# Fitting a minibinder to a Winogradskyella TPM domain

The surface that this binder covered was a stretch of neighboring helices and adjoining loops on a TPM domain-containing protein from Winogradskyella. It mixed leucine, methionine and aromatic side chains with charged and polar ones. The binder, an 89-residue miniprotein, lay against it with its second and third helices.

Target sequence: MKKVPYLIVAFIILFGCKDNKNTTVSSYIPENVNQSVVYDTSNLFTQSERDSLTQKILDFEKQTTNQTAVLTVDSIPKNEDILYFGTQVAESWGIGTKEKNNGLLITISKNDRKIAISTGFGMEKTISDYECQMIIDNIIVPEFKSEMYYEGVSKALDSLFLLWD

Starting binder: DEFDEKFKKFLKALDLEIEEALKEYLKLPPEERKKFYRKNFINILFSMSQVLEEFPEESGDPEEYYKYRKLLKEKLKKFRKLFEEFEEQ

This is the structural model for those sequences.
């Protein structure tokens, strides 16, 4: 069986995604930007803070080849799981390499107060899902409750980079 | 220099904390060990992040920063490995 006919039907449903200014699921995923690794669409960070996070991410990538990004959005669809959303974004943006599955994305939904760490396939052997959740719950969330978004993300990156060989 | 002395003191304190944490962990009943591990893991990560944030980025040598981070990674790896043997049970 080389063809799956139901794939054609699903493709046709997407015909209305162009030139639409109204919010859709696709509007939550920023367009590709030139090599930016901090996609702060919710303006959670100052320019100086974005530059600092960017430098930390790029220095780690230079040392290890491991690719990291941070995405902030205002909201995701109410029934959407933020970990699944972040995984879809990471795949769409090509974060990490196919050979190494060495990608990591921190996704923050500002208004929903939701955070996810999405990692490449097989990375649970390096940074477990349990460790990611511990970092979210005990490092990121406490800082975010005080509206200290940069401090939360910066400390989370430090922790992830200490765990990630 | 000032950071190097602070870092050496931090490593000494961290070594003692890890040693004491292992001793306490082994005394705990198995059902209490996971919560104890979580608390120590988070405290260690937070302390390591804080000491790295004190590195003088403007005047410091980036190669020295990487050496300090590598030393912390080795301590963390040792900590994780010491407790990993008990989680697989």
């Amino acid at each position: 069986m080389k063809k799956v006919p139901y794939l054609i039907v699903a493709f046709i449903i997407l015909f209305g995604c162009k030139d639409n200014k109204n919010t859709t699921v696709s509007s939550y995923i920023p367009e590709n930007v030139n090599q930016s690794v901090v996609y702060d669409t919710s303006n959670l960070f100052t320019q100086s803070e974005r530059d600092s996070l960017t430098q930390k991410i790029l220095d780690f990538e230079k040392q290890t080849t491991n690719q990291t990004a941070v995405l902030t959005v205002d909201s995701i669809p109410k029934n959407e799981d933020i970990l699944y959303f972040g995984t879809q974004v990471a795949e769409s943006w090509g974060i990490g390499t196919k050979e190494k599955n060495n990608g990591l994305l921190i996704t923050i939904s500002k208004n929903d107060r939701k955070i996810a760490i999405s990692t490449g396939f097989g990375m649970e052997k390096t940074i477990s899902d349990y460790e990611c959740q511990m970092i979210i719950d005990n490092i990121i969330v406490p800082e975010f409750k005080s509206e200290m978004y940069y401090e939360g993300v910066s400390k989370a990156l430090d922790s992830l980079f200490l765990l990630w060989d | 220099d000032e950071f190097d002395e602070k870092f050496k003191k931090f490593l000494k304190a961290l070594d003692l904390e890890i040693e004491e944490a292992l001793k306490e962990y082994l005394k705990l009943p198995p059902e209490e060990r996971k919560k104890f591990y979580r608390k120590n893991f988070i405290n260690i990560l937070f302390s390591m992040s804080q000491v790295l944030e004190e590195f003088p980025e403007e005047s410091g040598d980036p190669e020295e920063y990487y050496k300090y981070r590598k030393l912390l990674k080795e301590k963390l790896k040792k900590f994780r490995k010491l407790f990993e043997e008990f989680e697989e049970q």

Every structure and outcome here was computed, and none comes from an experiment. Each candidate was made by editing the best binder so far, called the template, and was compared with it.

## 1. Ser49→Ile + Tyr66→Phe + Leu72→Met

The first candidate carried Ser49→Ile + Tyr66→Phe + Leu72→Met and was predicted to bind more tightly than the starting design. On helix 2, Ile49 gave up serine's hydrogen bond to the target's Asp158 but still rested against it. On helix 3, Phe66 kept tyrosine's contact with target Gln63, while Met72 settled against target Leu162, which leucine had only grazed.

Elsewhere, the binder's Leu45 also reached Leu162, and its Lys77 formed a salt bridge with target Asp165. Better burial of Leu162 may have helped, though no single edit could be credited. All three went into the new template.

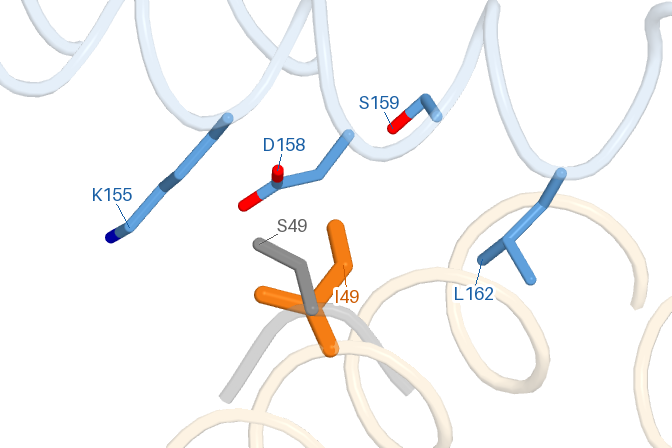
Ser49→Ile near target Lys155, Asp158, Ser159 and Leu162, with the old side chain gray, the new one orange and target residues blue. In every panel, a dashed line is a polar contact in that particular model; a bond that most other predictions lack is treated as absent in the text.

## 2. Leu52→Tyr + Met72→Ile + Arg80→Ala

Predicted affinity after Leu52→Tyr + Met72→Ile + Arg80→Ala was sharply reduced, and the binder could not be placed reliably. In the template, Leu52 on helix 2 had brushed target Leu162, and Met72 had leaned on it. Arg80, on helix 3, had formed a salt bridge with target Glu131 and hydrogen bonds to the backbone of Thr126 and Leu163. Alanine can supply neither interaction, which made it a suspect, but the other edits may have contributed. The template stayed.

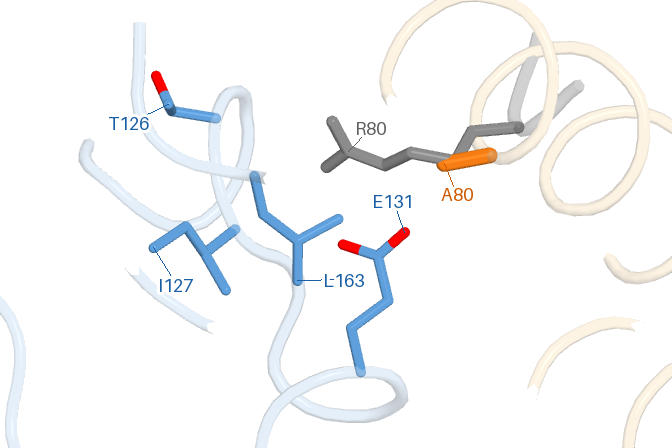
Arg80→Ala, laid onto the template's pose, beside target Thr126, Glu131 and Leu163.

## 3. Phe41→Tyr + Ile42→Thr + Lys77→Leu

Phe41→Tyr + Ile42→Thr + Lys77→Leu seemed to leave modelled affinity far lower, with no trustworthy arrangement of the complex. On helix 2, Phe41 had sat against the target's Glu131, Met134 and Leu163, and Ile42 against Met134, Asn138 and Ile139. The edits brought hydroxyl groups to this partly greasy patch and removed the charge that Lys77 had paired with target Asp165. Any of these changes could have been costly, and none was kept.

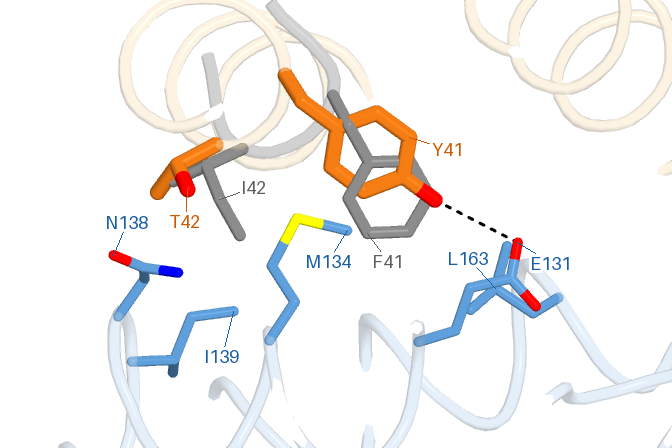
Phe41→Tyr + Ile42→Thr near target Glu131, Met134, Asn138, Ile139 and Leu163.

## 4. Lys34→Arg + Phe41→Trp + Phe66→Glu

According to the structural model, Lys34→Arg + Phe41→Trp + Phe66→Glu greatly decreased binding. Trp41 kept phenylalanine's partners and added target Ile135. However, Arg34 on helix 2 and Glu66 scarcely reached the target's Tyr130 and Gln63, where their predecessors had rested.

Along helix 3, Arg69 gained hydrogen bonds to the target backbone, while Lys73 and Leu76 came away from target Leu162. The new contacts apparently did not make up for the lost ones, and the candidate was dropped.

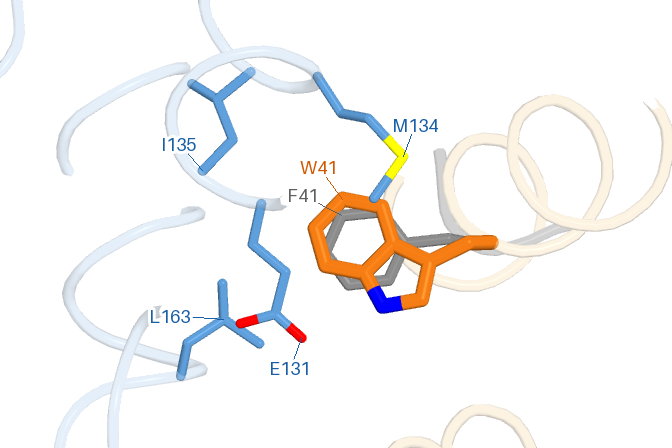
Phe41→Trp among target Glu131, Met134, Ile135 and Leu163.

## 5. Lys73→Trp

Lys73→Trp likely disfavored complex formation, and by a wide predicted margin. Lysine, on helix 3, had lain against target Leu162 and donated a hydrogen bond to the backbone of Trp164. Tryptophan bonded to the backbone of Leu163 instead and pressed against Leu163 and Asp165. The binder's Lys77 also lost its salt bridge to Asp165. The rigid ring may have been too bulky beside the target's last few residues, so lysine stayed.

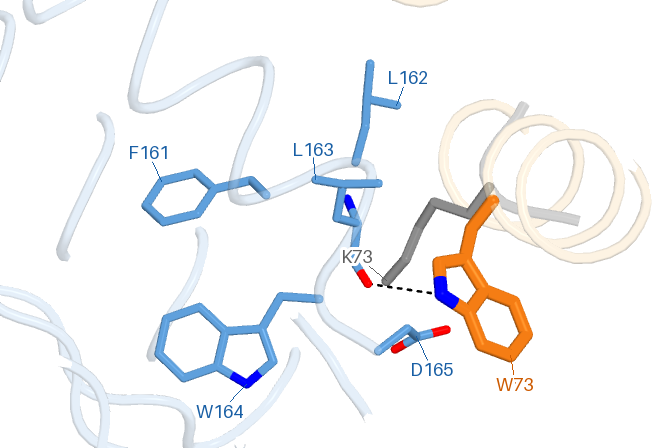
Lys73→Trp beside the target stretch from Phe161 to Asp165.

## 6. Lys34→Arg + Leu45→Tyr + Glu53→Gln

Taken together, Lys34→Arg + Leu45→Tyr + Glu53→Gln appeared to strongly disfavor binding in the model, which yielded no dependable pose. All three positions lay on helix 2. Lys34 had touched target Tyr130, Leu45 had nestled against Ser159 and Leu162, and Glu53 had sat near the like-charged Asp158. Tyrosine may have crowded the space that leucine filled, although Arg34 had now featured in two poor candidates. The template was retained.

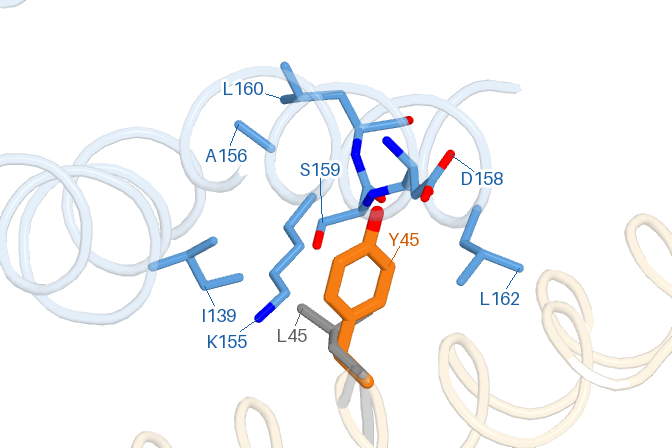
Leu45→Tyr, laid onto the template's pose, near target Ile139, Asp158, Ser159 and Leu162.

## 7. Leu76→Ile

With Leu76→Ile, the candidate was expected to be a looser binder than the template. Leucine, on helix 3, had spanned the target's Leu162 and Leu163, whereas isoleucine reached only Leu163. The binder's Lys73 also lost its hydrogen bond to the backbone of target Trp164. The two side chains are isomers, but isoleucine branches closer to the backbone, so shape probably mattered more than hydrophobicity. Leu76 remained.

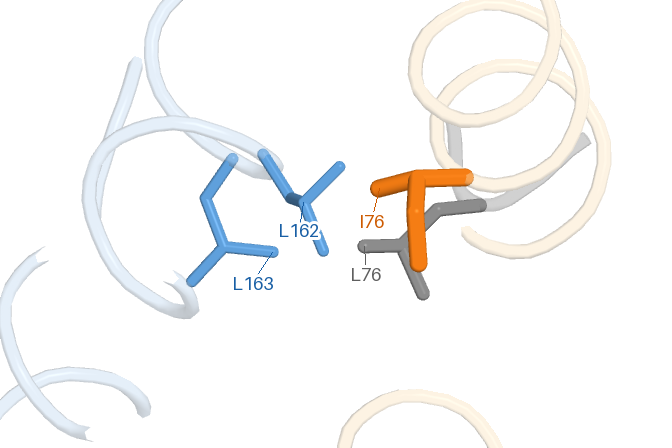
Leu76→Ile facing target Leu162 and Leu163.

## 8. Arg80→Met

Computed affinity fell steeply after Arg80→Met, and the binder's position became uncertain. Methionine offers much of arginine's length, but it cannot pair with target Glu131 or donate hydrogen bonds to the backbone of Thr126 and Leu163. Because this edit came alone, it suggested that arginine's charged tip helped anchor the binder. Arg80 was kept.

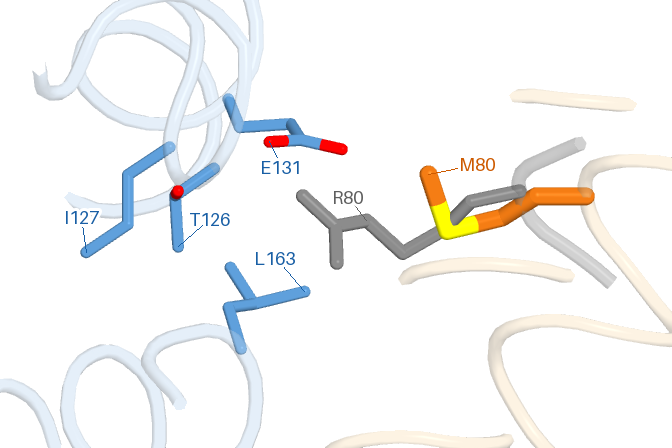
Arg80→Met near target Thr126, Ile127, Glu131 and Leu163.

## 9. Met72→Glu

It seemed that Met72→Glu left predicted affinity much lower. Methionine had made good contact with target Leu162, but glutamate hardly met it, and the binder's Leu45 lost touch with it too. A carboxylate is costly to bury and has nothing to bond with on a leucine side chain, which plausibly explained the result. The template kept Met72.

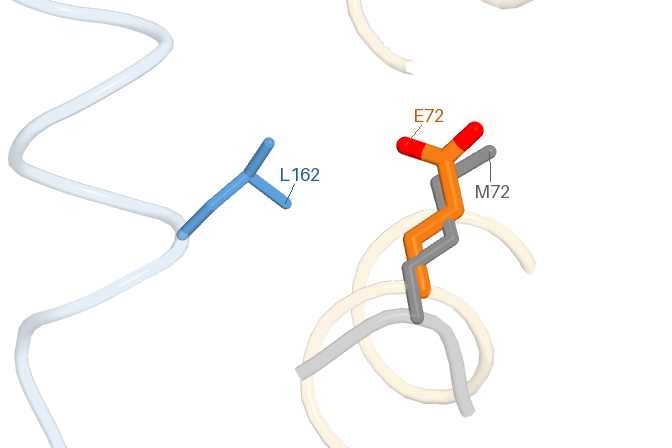
Met72→Glu next to target Leu162.

## 10. Lys73→Met

In the structural model, Lys73→Met decreased binding. Methionine still touched target Leu162 and added Leu163, but it could not make lysine's hydrogen bond to the Trp164 backbone. Meanwhile the binder's Leu76 lost both target leucines, and its Leu45 left target Ser159. These losses suggested a cost spread across the interface, despite new contacts from the binder's Arg69 and Phe83. The edit was not adopted.

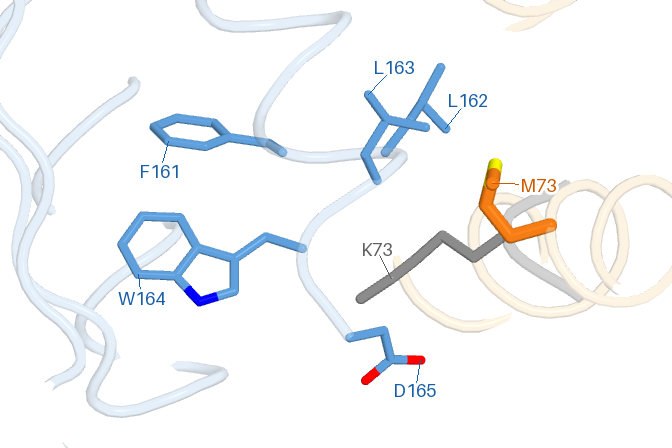
Lys73→Met near target Leu162, Leu163 and Trp164.

## 11. Arg69→Leu

Arg69→Leu likely favored complex formation, according to the prediction. In the template, this helix 3 arginine had only skimmed the target's Phe60, Phe161 and Leu162. Leucine fitted against all of them, and a compact, nonpolar side chain presumably suited that oily cluster better than a long, charged one.

Nearby, the binder's Phe66 reached target Phe60. Its Tyr65 formed a hydrogen bond with target Asp158, and Leu52 moved against that aspartate as Ile49 left it. This candidate became the template.

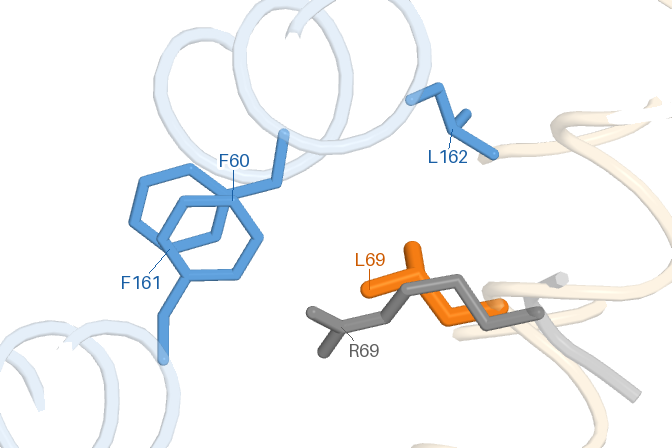
Arg69→Leu against target Phe60, Phe161 and Leu162.

## 12. Lys73→Met

Taken on its own in the new template, Lys73→Met appeared roughly neutral for predicted binding. Methionine again gave up the hydrogen bond to target Trp164, this time touching Leu162 and Asp165. The binder's Leu52 and Tyr65 lost target Asp158, and Leu69 lost Phe161, but Leu76 held its place.

That may be why the edit was tolerated this time, though the contacts did not fully explain it. Evidently lysine's hydrogen bond was not always essential. With no clear gain, the template stood.

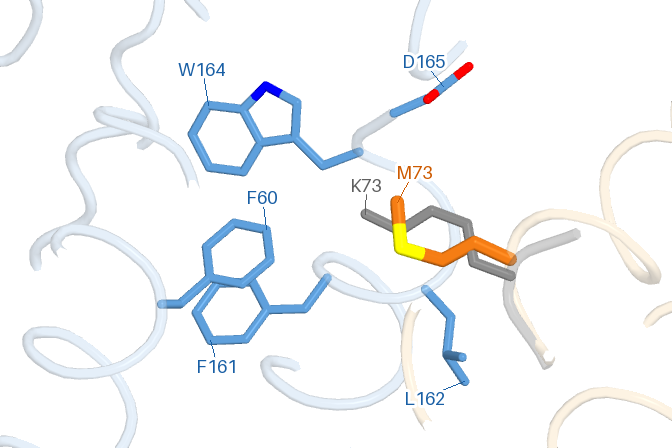
Lys73→Met near target Phe161, Leu162, Trp164 and Asp165.

## 13. Arg80→Tyr

The candidate bearing Arg80→Tyr was modelled as a weaker binder than the template. Tyrosine formed a hydrogen bond with target Glu131, but the salt bridge, the backbone bonds and the contact with Leu163 were gone. Other binder residues slipped off the target's Tyr130, Met134 and Phe60. A neutral hydroxyl seemed able to do only part of arginine's job, so Arg80 stayed.

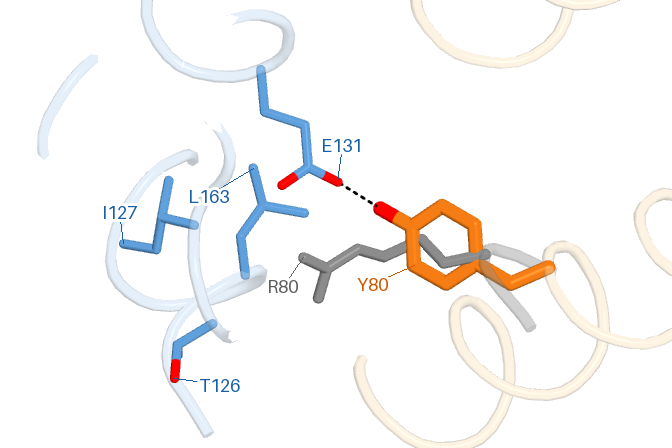
Arg80→Tyr beside target Thr126, Glu131 and Leu163.

## 14. Arg38→Phe + Leu52→Lys + Phe66→Asp

Expected affinity after Arg38→Phe + Leu52→Lys + Phe66→Asp was greatly reduced, and no convincing pose emerged. Arg38, on helix 2, had hydrogen-bonded to target Tyr130 and touched Met134. Leu52 had rested on the target's Asp158 and Leu162, and Phe66 on Phe60, Gln63 and Thr64. The edits removed a hydrogen-bonding group and put charges at two nonpolar positions. Their effects could not be separated, and all were discarded.

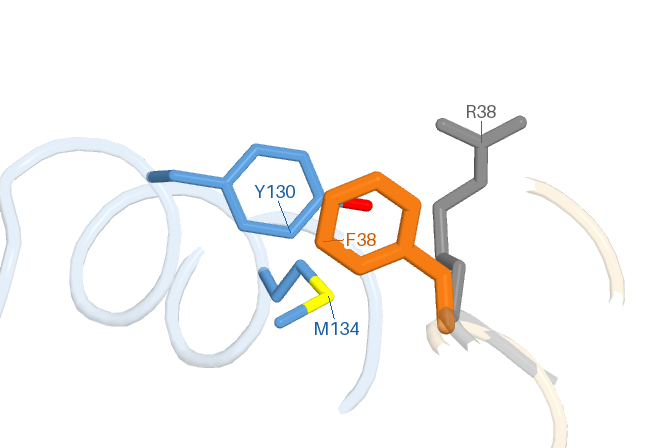
Arg38→Phe, laid onto the template's pose, near target Tyr130 and Met134.

## 15. Ile42→Val

Ile42→Val seemed to leave computed affinity about where it was. Valine, shorter by a carbon, kept the contact with target Asn138 but no longer reached Met134. The binder's Arg38 and Phe41 still covered that methionine, which may have made the loss easy to absorb. The template retained isoleucine.

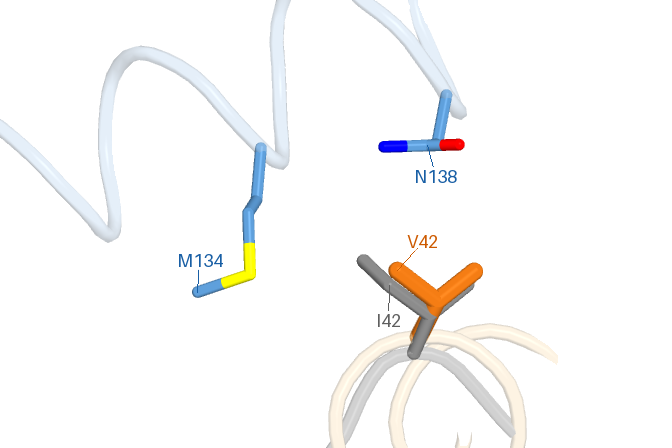
Ile42→Val facing target Met134 and Asn138.

## 16. Glu53→Gln

By the structural model, Glu53→Gln left binding essentially unaffected. Glutamate had made only glancing contact with target Lys155. Glutamine lay against it and formed hydrogen bonds with Ser154 and Asp158, an amide being a more natural partner for aspartate than another acid.

However, the binder's Tyr37 lost target Tyr130, and its Leu76 lost Leu163, so gains and losses may have cancelled. This also made Gln53 an unlikely sole culprit in candidate 6. The template was unchanged.

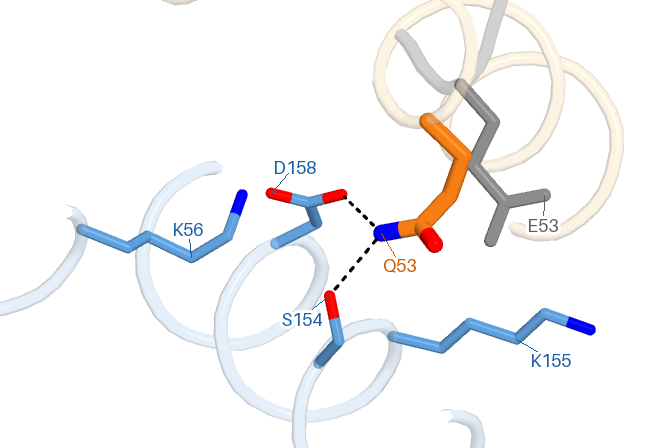
Glu53→Gln near target Ser154, Lys155 and Asp158.

## 17. Arg38→Glu

Arg38→Glu likely favored formation of the modelled complex. Like arginine, glutamate hydrogen-bonded to target Tyr130 and touched Met134, but it also lay snugly against the tyrosine. The shorter side chain may have fitted better while accepting a bond from the phenolic hydroxyl. No new salt bridge appeared, so the contacts did not reveal whether reversing the charge mattered. The edit was carried forward.

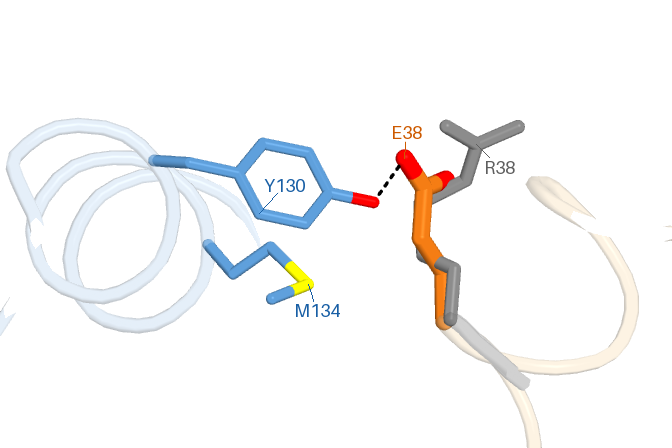
Arg38→Glu beside target Tyr130 and Met134.

## What this target wants from a binder

Candidate 17 was the best design overall, combining Arg38→Glu + Ser49→Ile + Tyr66→Phe + Arg69→Leu + Leu72→Met. It had a confidently modelled interface and was predicted to bind far better than the starting design.

Final binder: DEFDEKFKKFLKALDLEIEEALKEYLKLPPEERKKFYEKNFINILFSMIQVLEEFPEESGDPEEYFKYLKLMKEKLKKFRKLFEEFEEQ

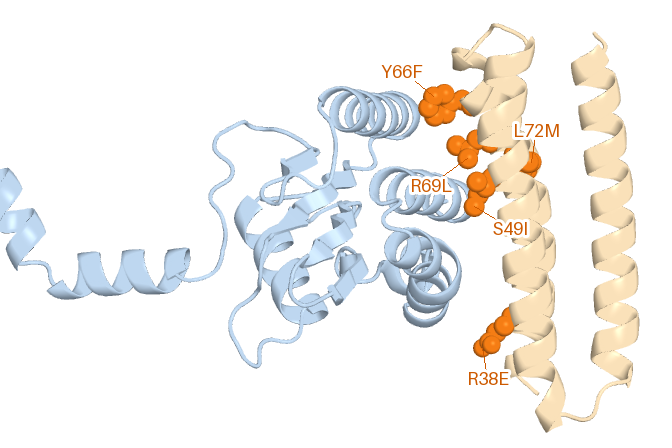
The final complex, with the target pale blue, the binder pale orange and side chains that differ from the start as orange spheres.

The predictions favor well-fitted nonpolar side chains over the target's Phe60, Phe161, Leu162 and Leu163. The binder's Leu69, Met72 and Leu76 had the clearest support from single edits. Its Phe41, Leu45, Leu52 and Phe66 also lined the interface, but were changed only in groups, so their individual importance is less certain.

Around that core, the predictions favor specific polar partners: Arg80 for the target's Glu131 and nearby backbone, and Glu38 for its Tyr130. The binder's Lys77 paired with target Asp165 and its Tyr65 with Asp158, though neither was tested alone. Position 73 suited slender lysine, with methionine tolerated only once Leu69 was present. Binder positions 42 and 53 accepted the conservative edits tried singly.

The models argue against replacing Arg80 with a neutral residue, or placing an acid at position 72, tryptophan at 73 or isoleucine at 76. More tentatively, they also disfavor acids at 66 and larger rings at 41 and 45.